# Side-chain replacements in a minibinder against an SMI1/KNR4 family protein

The site on this SMI1/KNR4 family protein from Bacillales posed a mixed chemical problem: a binder had to cover exposed hydrophobic side chains while accommodating the acidic residues and polar loops around them.

Target sequence: MDSNYNCFIKICFISGDFQCDVSSDTQLFSFKSGIGFIAIPHFFSTLSSLYKGEIHEEKLYCHGNEDYYIFSSDGSNLNIEHIAHYPEDNFTYQFKLTEYIKAICIGFQNYLQQLEQKEILPLKMQEQAHPLENEVLAAFHDFSLLLNR

Starting sequence of the 94-residue helical minibinder: SRRERLRRKIEDLIDDILDLADKVRKTGSHEEVMKYLARAYKDIYKAAADVRRARDIMPPEEVEELLKDLLYAAKQIANLAFERLTPAEIRKVQ

In silico complex, binder last:
Amino acid sequence: MDSNYNCFIKICFISGDFQCDVSSDTQLFSFKSGIGFIAIPHFFSTLSSLYKGEIHEEKLYCHGNEDYYIFSSDGSNLNIEHIAHYPEDNFTYQFKLTEYIKAICIGFQNYLQQLEQKEILPLKMQEQAHPLENEVLAAFHDFSLLLNR
Amino acid sequence: SRRERLRRKIEDLIDDILDLADKVRKTGSHEEVMKYLARAYKDIYKAAADVRRARDIMPPEEVEELLKDLLYAAKQIANLAFERLTPAEIRKVQ
């Protein structure tokens, strides 16, 4: 599977901070949230629902500076509004929805494979609220099946 | 002090989250379950933002303590949501 976009994943296991950067030739959008075990499944389920046409818009919270995001799609284009605070600002990004999802599937899978190679995964012990706990990994699995091929 | 006020604000939010978890466990009303869980997630998000701001004015070990307490409380809420709600309802409260 290939995508026109690149995806970089960063997770801080101690803090639970999740960052998902997707870049095209002209844009870089960084999704950031401070509660990864909640935010990662919500991020995946939101994209899945947008892709399936079950919803057309969803608000996603960023857990720093009271920022939030508005993800919306007509089925082809994904529009992202980042409502920033401190300083107050509003940034907008546009991607092809399918390519955005493909990039994340590839990037998250590559990230997990790197952790497996470093023997960080599978987790030796399930810590409560770990950002890569079994439920989070299950949510990624379901998300990765979204494109079916 | 600014540090002490922020710490107390975070601790009050964590206490509220745990109180909401107790209310969910005690109520038989699905409408109230939805209401309490929605409030709890809002408090979780607000507390997370405050913990992130705390990194600028508190020692790292103090911030880590608050974060561990918040994550414990948030997990109580998440477990109740997955136990009591459908997937569609979970998306509504988160």

All structures and binding outcomes were computed rather than measured. Each round made one replacement in the incumbent, the best design so far.

## 1. Tyrosine 72 to valine

Tyr72, in binder helix 3, only grazed target Gln128. Against the starting design, the predicted advantage went to the variant by a wide margin, and it became the incumbent. Val72 was just as peripheral, but binder Arg91 gained hydrogen bonds to target Ser45 and Ser49. Removing the bulky ring may have let the binder seat better.

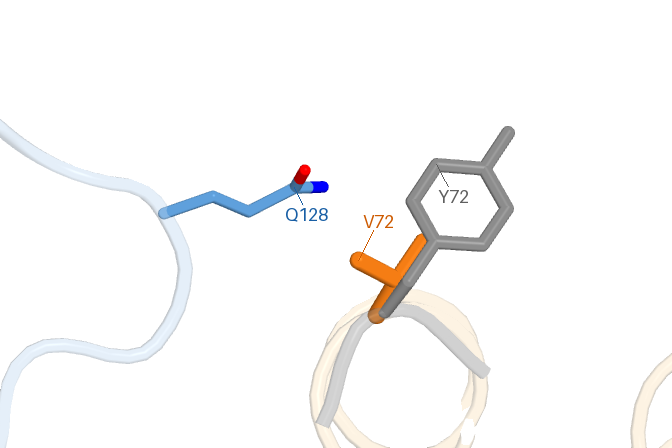
Tyrosine 72 (gray) to valine (orange), with target Gln128 (blue). Each close-up shows one of several predicted models, with close polar atoms joined by dashes; the text counts only contacts that most of the models share.

## 2. Arginine 53 to glutamate

Arg53, in helix 2, formed a salt bridge with target Glu66. The effect on predicted binding was a large reduction. No reliable binding arrangement emerged, plausibly because the replacement set two negative charges face to face.

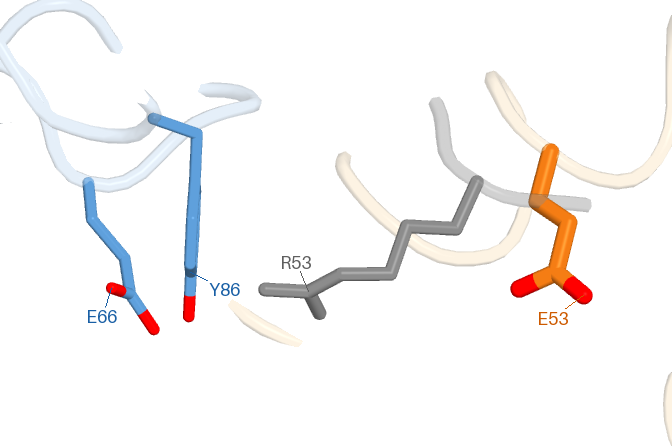
Arginine 53 to glutamate, with target Glu66 and Tyr86.

## 3. Glutamine 94 to phenylalanine

Gln94, the binder's last residue, lay against target His42 and hydrogen-bonded to it. After the replacement, the binder was expected to hold far more loosely than the incumbent. Its placement became uncertain, and phenylalanine had no polar group to continue that bond.

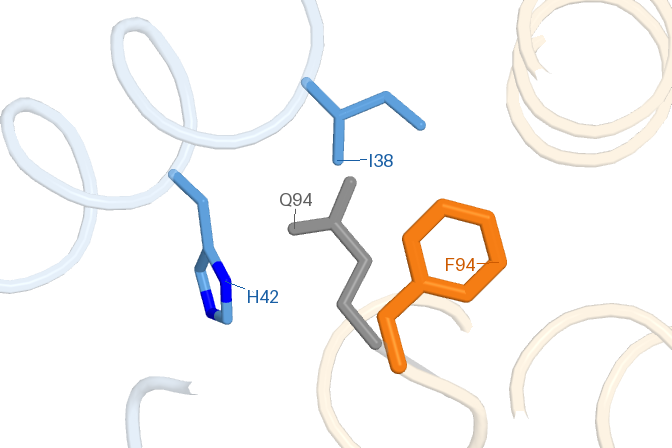
Glutamine 94 to phenylalanine, with target Ile38 and His42.

## 4. Arginine 52 to leucine

Arg52, in helix 2, formed a salt bridge with target Asp17 and rested on Gly64, hydrogen-bonding to its backbone. Computed affinity was greatly diminished. Leu52 made no consistent target contact, probably being too short and nonpolar for these partners.

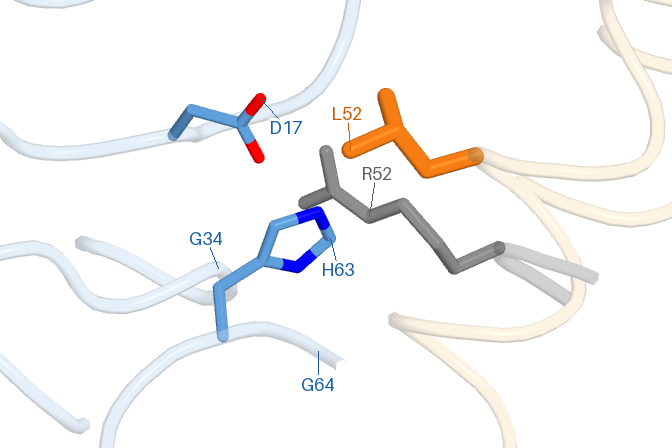
Arginine 52 to leucine, with target Asp17 and Gly64.

## 5. Leucine 71 to valine

Leu71, in helix 3, covered target Ile35 and Phe37. The modelled verdict was strongly detrimental. The complex was poorly defined, suggesting that the shorter valine could not span this hydrophobic patch.

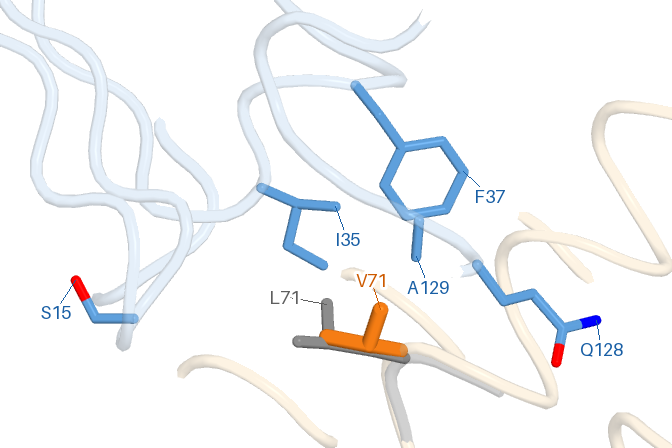
Leucine 71 to valine, overlaid on the earlier design's pose, with target Ile35 and Phe37.

## 6. Alanine 48 to phenylalanine

Ala48, in helix 2, sat against target Ile35 and His63. The predicted advantage lay heavily with the incumbent. Phe48 kept Ile35 but lost His63, although binder Tyr45 and Ala78 gained hydrophobic contacts. The ring was probably too large for the space.

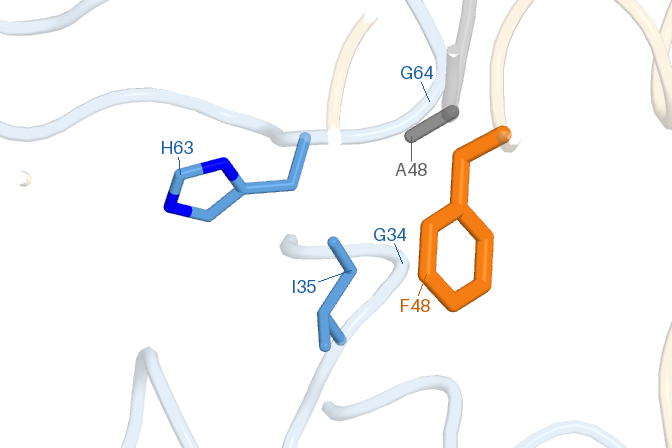
Alanine 48 to phenylalanine, with target Ile35 and His63.

## 7. Glutamate 64 to proline

Binder Glu64, in helix 3, brushed target Ile14. The effect was a steep reduction in computed binding. The variant could not be placed with confidence. With so little contact at stake, distortion of the helix by proline was the likelier cause.

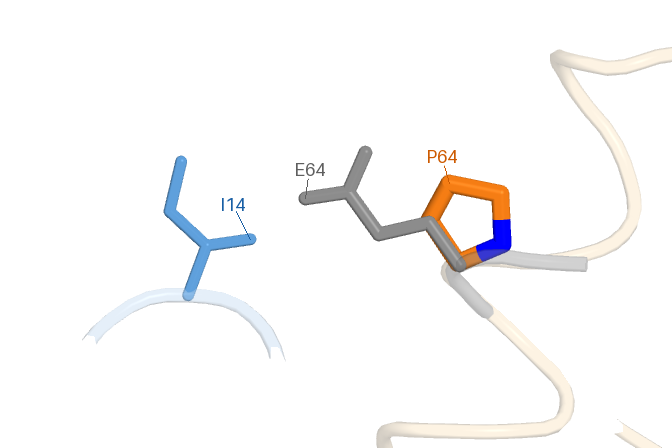
Glutamate 64 to proline, overlaid on the earlier design's pose, with target Ile14.

## 8. Lysine 75 to tyrosine

Lys75, in helix 3, lay along target Phe37, Gln128 and Ala129 and formed salt bridges with Glu133 and Glu135. With tyrosine, the predicted hold was much looser. No dependable complex resulted, presumably because a rigid, neutral ring could not replace a flexible chain with a charged tip.

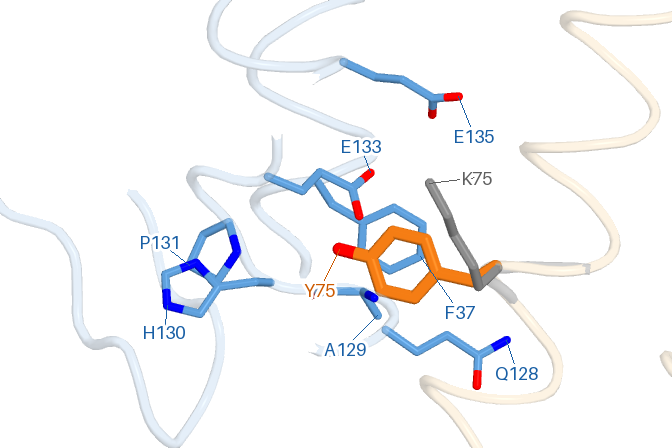
Lysine 75 to tyrosine, overlaid on the earlier design's pose, with target Phe37, Glu133 and Glu135.

## 9. Glutamine 94 to histidine

The incumbent's Gln94 still touched and hydrogen-bonded to target His42. Modelled affinity was sharply diminished. Yet His94 preserved both interactions. Binder Lys75 lost target Ala129 and Arg91 lost His42, while Arg91 gained a salt bridge with Glu54 and Ala49 met Gly64. These mixed shifts did not explain the decline.

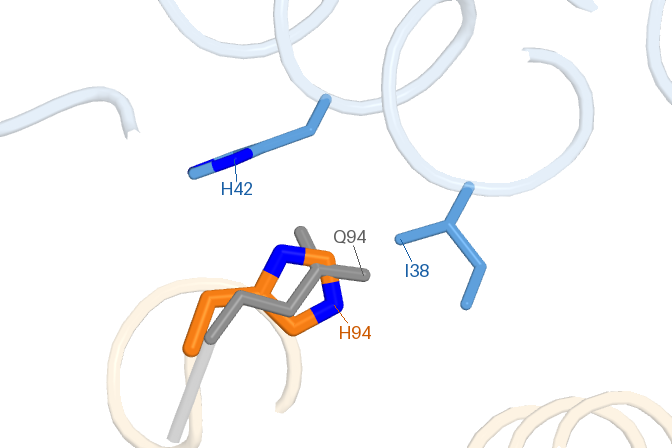
Glutamine 94 to histidine, with target Ile38 and His42.

## 10. Asparagine 79 to isoleucine

Asn79, in helix 3, had only marginal contact with target Glu135. Prediction judged the replacement highly detrimental. Ile79 reached target Phe37, but the surrounding packing shifted and binder Lys75 lost its salt bridge with Glu135. The added hydrophobic contact may have cost more than it supplied.

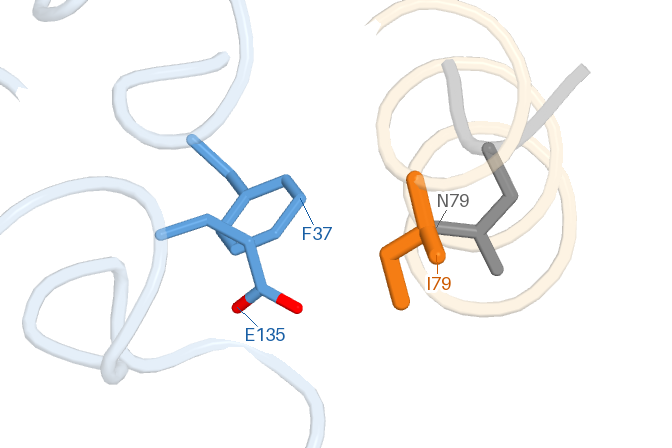
Asparagine 79 to isoleucine, with target Phe37 and Glu135.

## 11. Alanine 48 to valine

Binder Ala48 abutted target Ile35 and His63. Against valine, the incumbent had a large computed advantage. The variant found no well-defined position. Together with round 6, this suggested little room for anything beyond a methyl group.

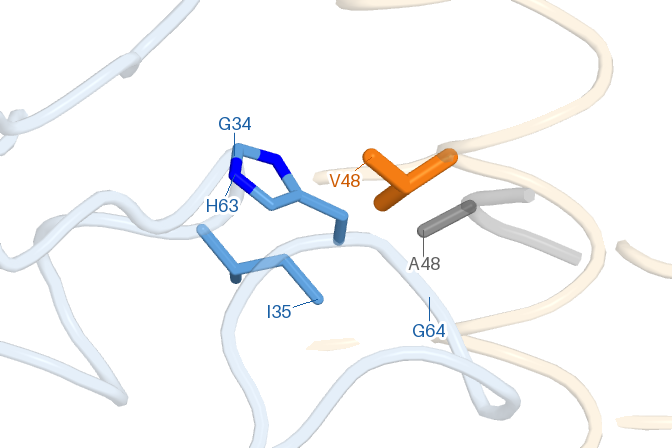
Alanine 48 to valine, with target Ile35 and His63.

## 12. Arginine 52 to tyrosine

Binder Arg52 engaged target Asp17 and the Gly64 backbone. The effect of tyrosine on predicted binding was a reduction. Tyr52 still rested on Gly64, without the salt bridge or hydrogen bond. That residual packing may explain why it cost less than leucine.

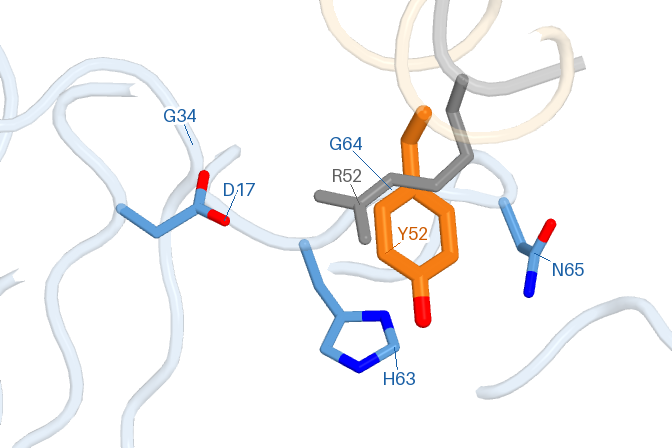
Arginine 52 to tyrosine, with target Asp17 and Gly64.

## 13. Tyrosine 45 to glutamine

Tyr45, in helix 2, leaned on target Tyr61 and Glu66 and hydrogen-bonded to the Glu66 backbone. After the replacement, the binder was predicted to hold more tightly, and Gln45 joined Val72 in the incumbent. Gln45 kept the Tyr61 contact and hydrogen-bonded to target His63 and the Asn65 backbone. Its flexible amide seemed to suit this polar loop better.

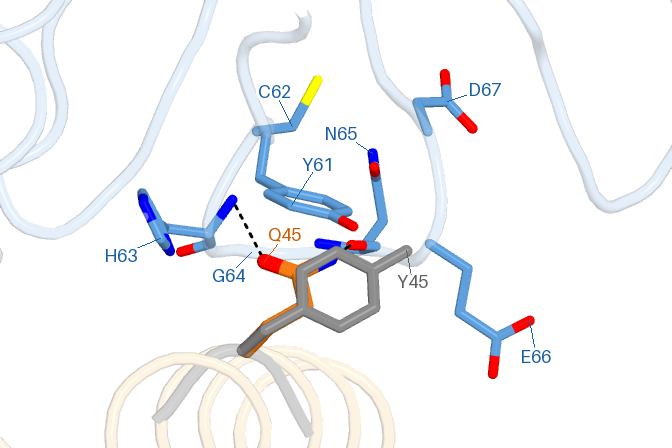
Tyrosine 45 to glutamine, with target Tyr61, His63, Asn65 and Glu66.

## 14. Alanine 74 to methionine

In the new incumbent, Ala74 of helix 3 lightly touched target Phe37 and Ile38. Expected affinity fell steeply with methionine. No convincing bound arrangement appeared, perhaps because the longer side chain crowded the hydrophobic patch.

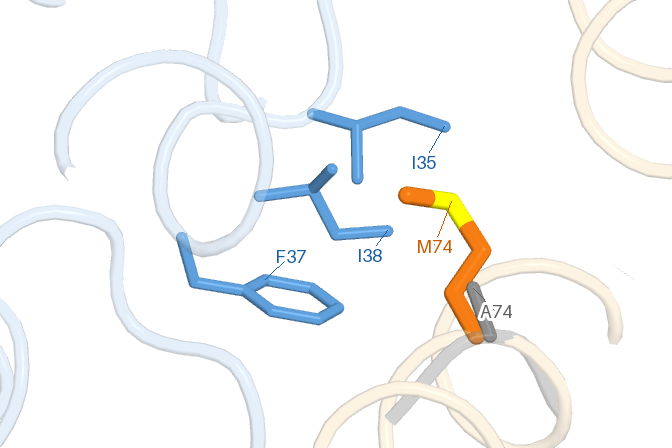
Alanine 74 to methionine, overlaid on the earlier design's pose, with target Phe37 and Ile38.

## 15. Alanine 49 to phenylalanine

Ala49, in helix 2, contacted target Asn65. The computed verdict was inconsequential, and alanine was kept. Phe49 additionally reached target Glu66 and Tyr86, so there was apparently room for a ring but little to gain from it.

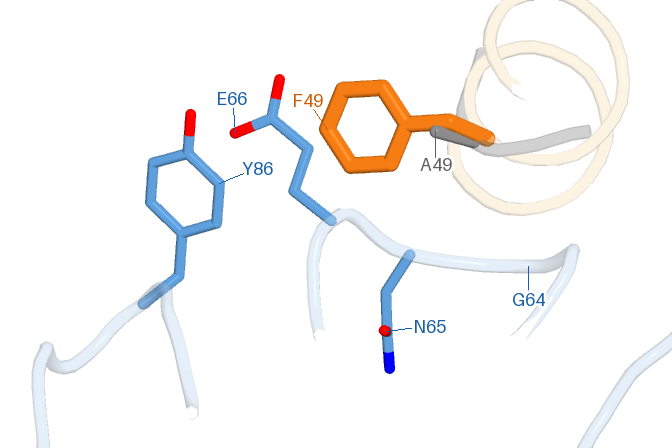
Alanine 49 to phenylalanine, with target Asn65, Glu66 and Tyr86.

## 16. Glutamine 94 to threonine

Binder Gln94 remained packed against target His42 and hydrogen-bonded to it. The predicted comparison strongly favored the incumbent. The variant's position was unresolved. Threonine may have been too short, although round 9 showed that reaching His42 was not sufficient.

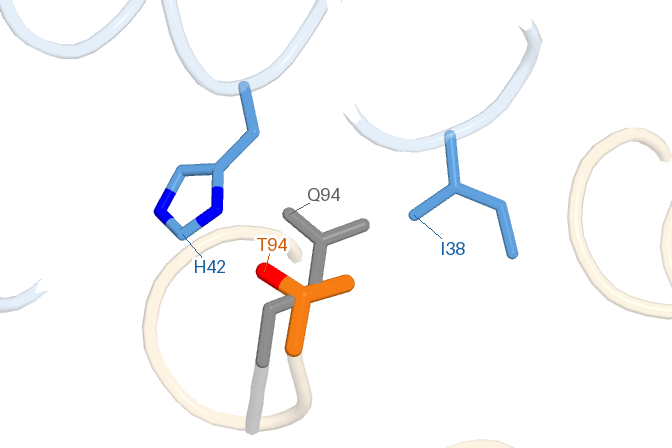
Glutamine 94 to threonine, with target Ile38 and His42.

## 17. Leucine 67 to lysine

Leu67, in helix 3, lay against target Ser15. With lysine, the modelled hold was tighter, and the replacement was carried forward. Lys67 hydrogen-bonded to the backbones of target Ser15 and Gly34 and formed a salt bridge with Asp17, which also exchanged binder Arg52 for Arg55 as a partner. An amine probably suited this oxygen-rich spot better than a hydrocarbon did.

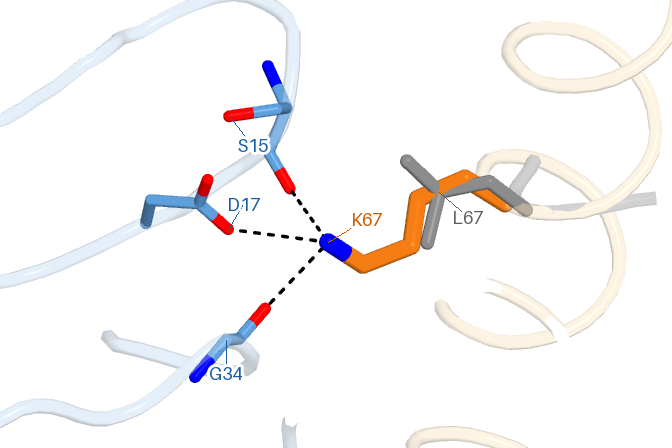
Leucine 67 to lysine, with target Ser15, Asp17 and Gly34.

## The best design and the target's preferences

The best design combined Gln45, Lys67 and Val72. It ranked far above the start in predicted binding, and its interface was modelled with confidence.

Final sequence: SRRERLRRKIEDLIDDILDLADKVRKTGSHEEVMKYLARAYKDIQKAAADVRRARDIMPPEEVEELKKDLLVAAKQIANLAFERLTPAEIRKVQ

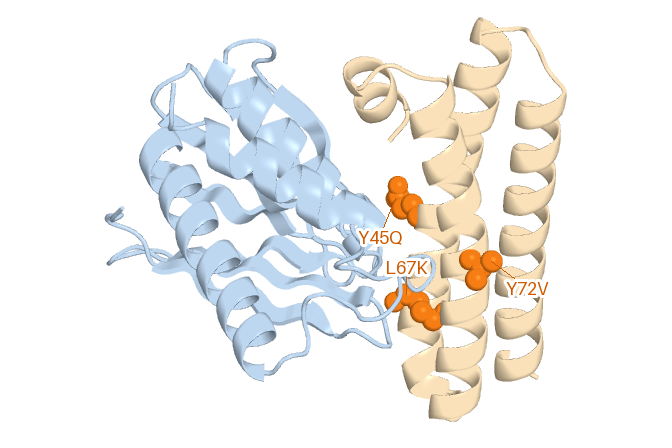
The final complex, with the target pale blue, the binder pale orange and the side chains that differ from the start as orange spheres.

The predictions favored a closely fitted hydrophobic center, with binder Leu71 on target Ile35 and Phe37 and small alanines at positions 48 and 74. Binder Tyr41 covered Ile38 but was never varied. Around this center they favored positive charge facing the target's acids: Lys67 and Arg52 near Asp17, Arg53 near Glu66, and Lys75 at Glu133 and Glu135. Glutamine was preferred at position 45, beside target Tyr61, and at 94, against His42. Valine surpassed tyrosine at the peripheral position 72.

The changes to avoid, by the same predictions, were added bulk at binder positions 48 or 74, a shorter side chain at 71, loss of positive charge at 52, 53 or 75, proline at 64 and isoleucine at 79. Extra contact alone, as at 49, did not improve computed binding.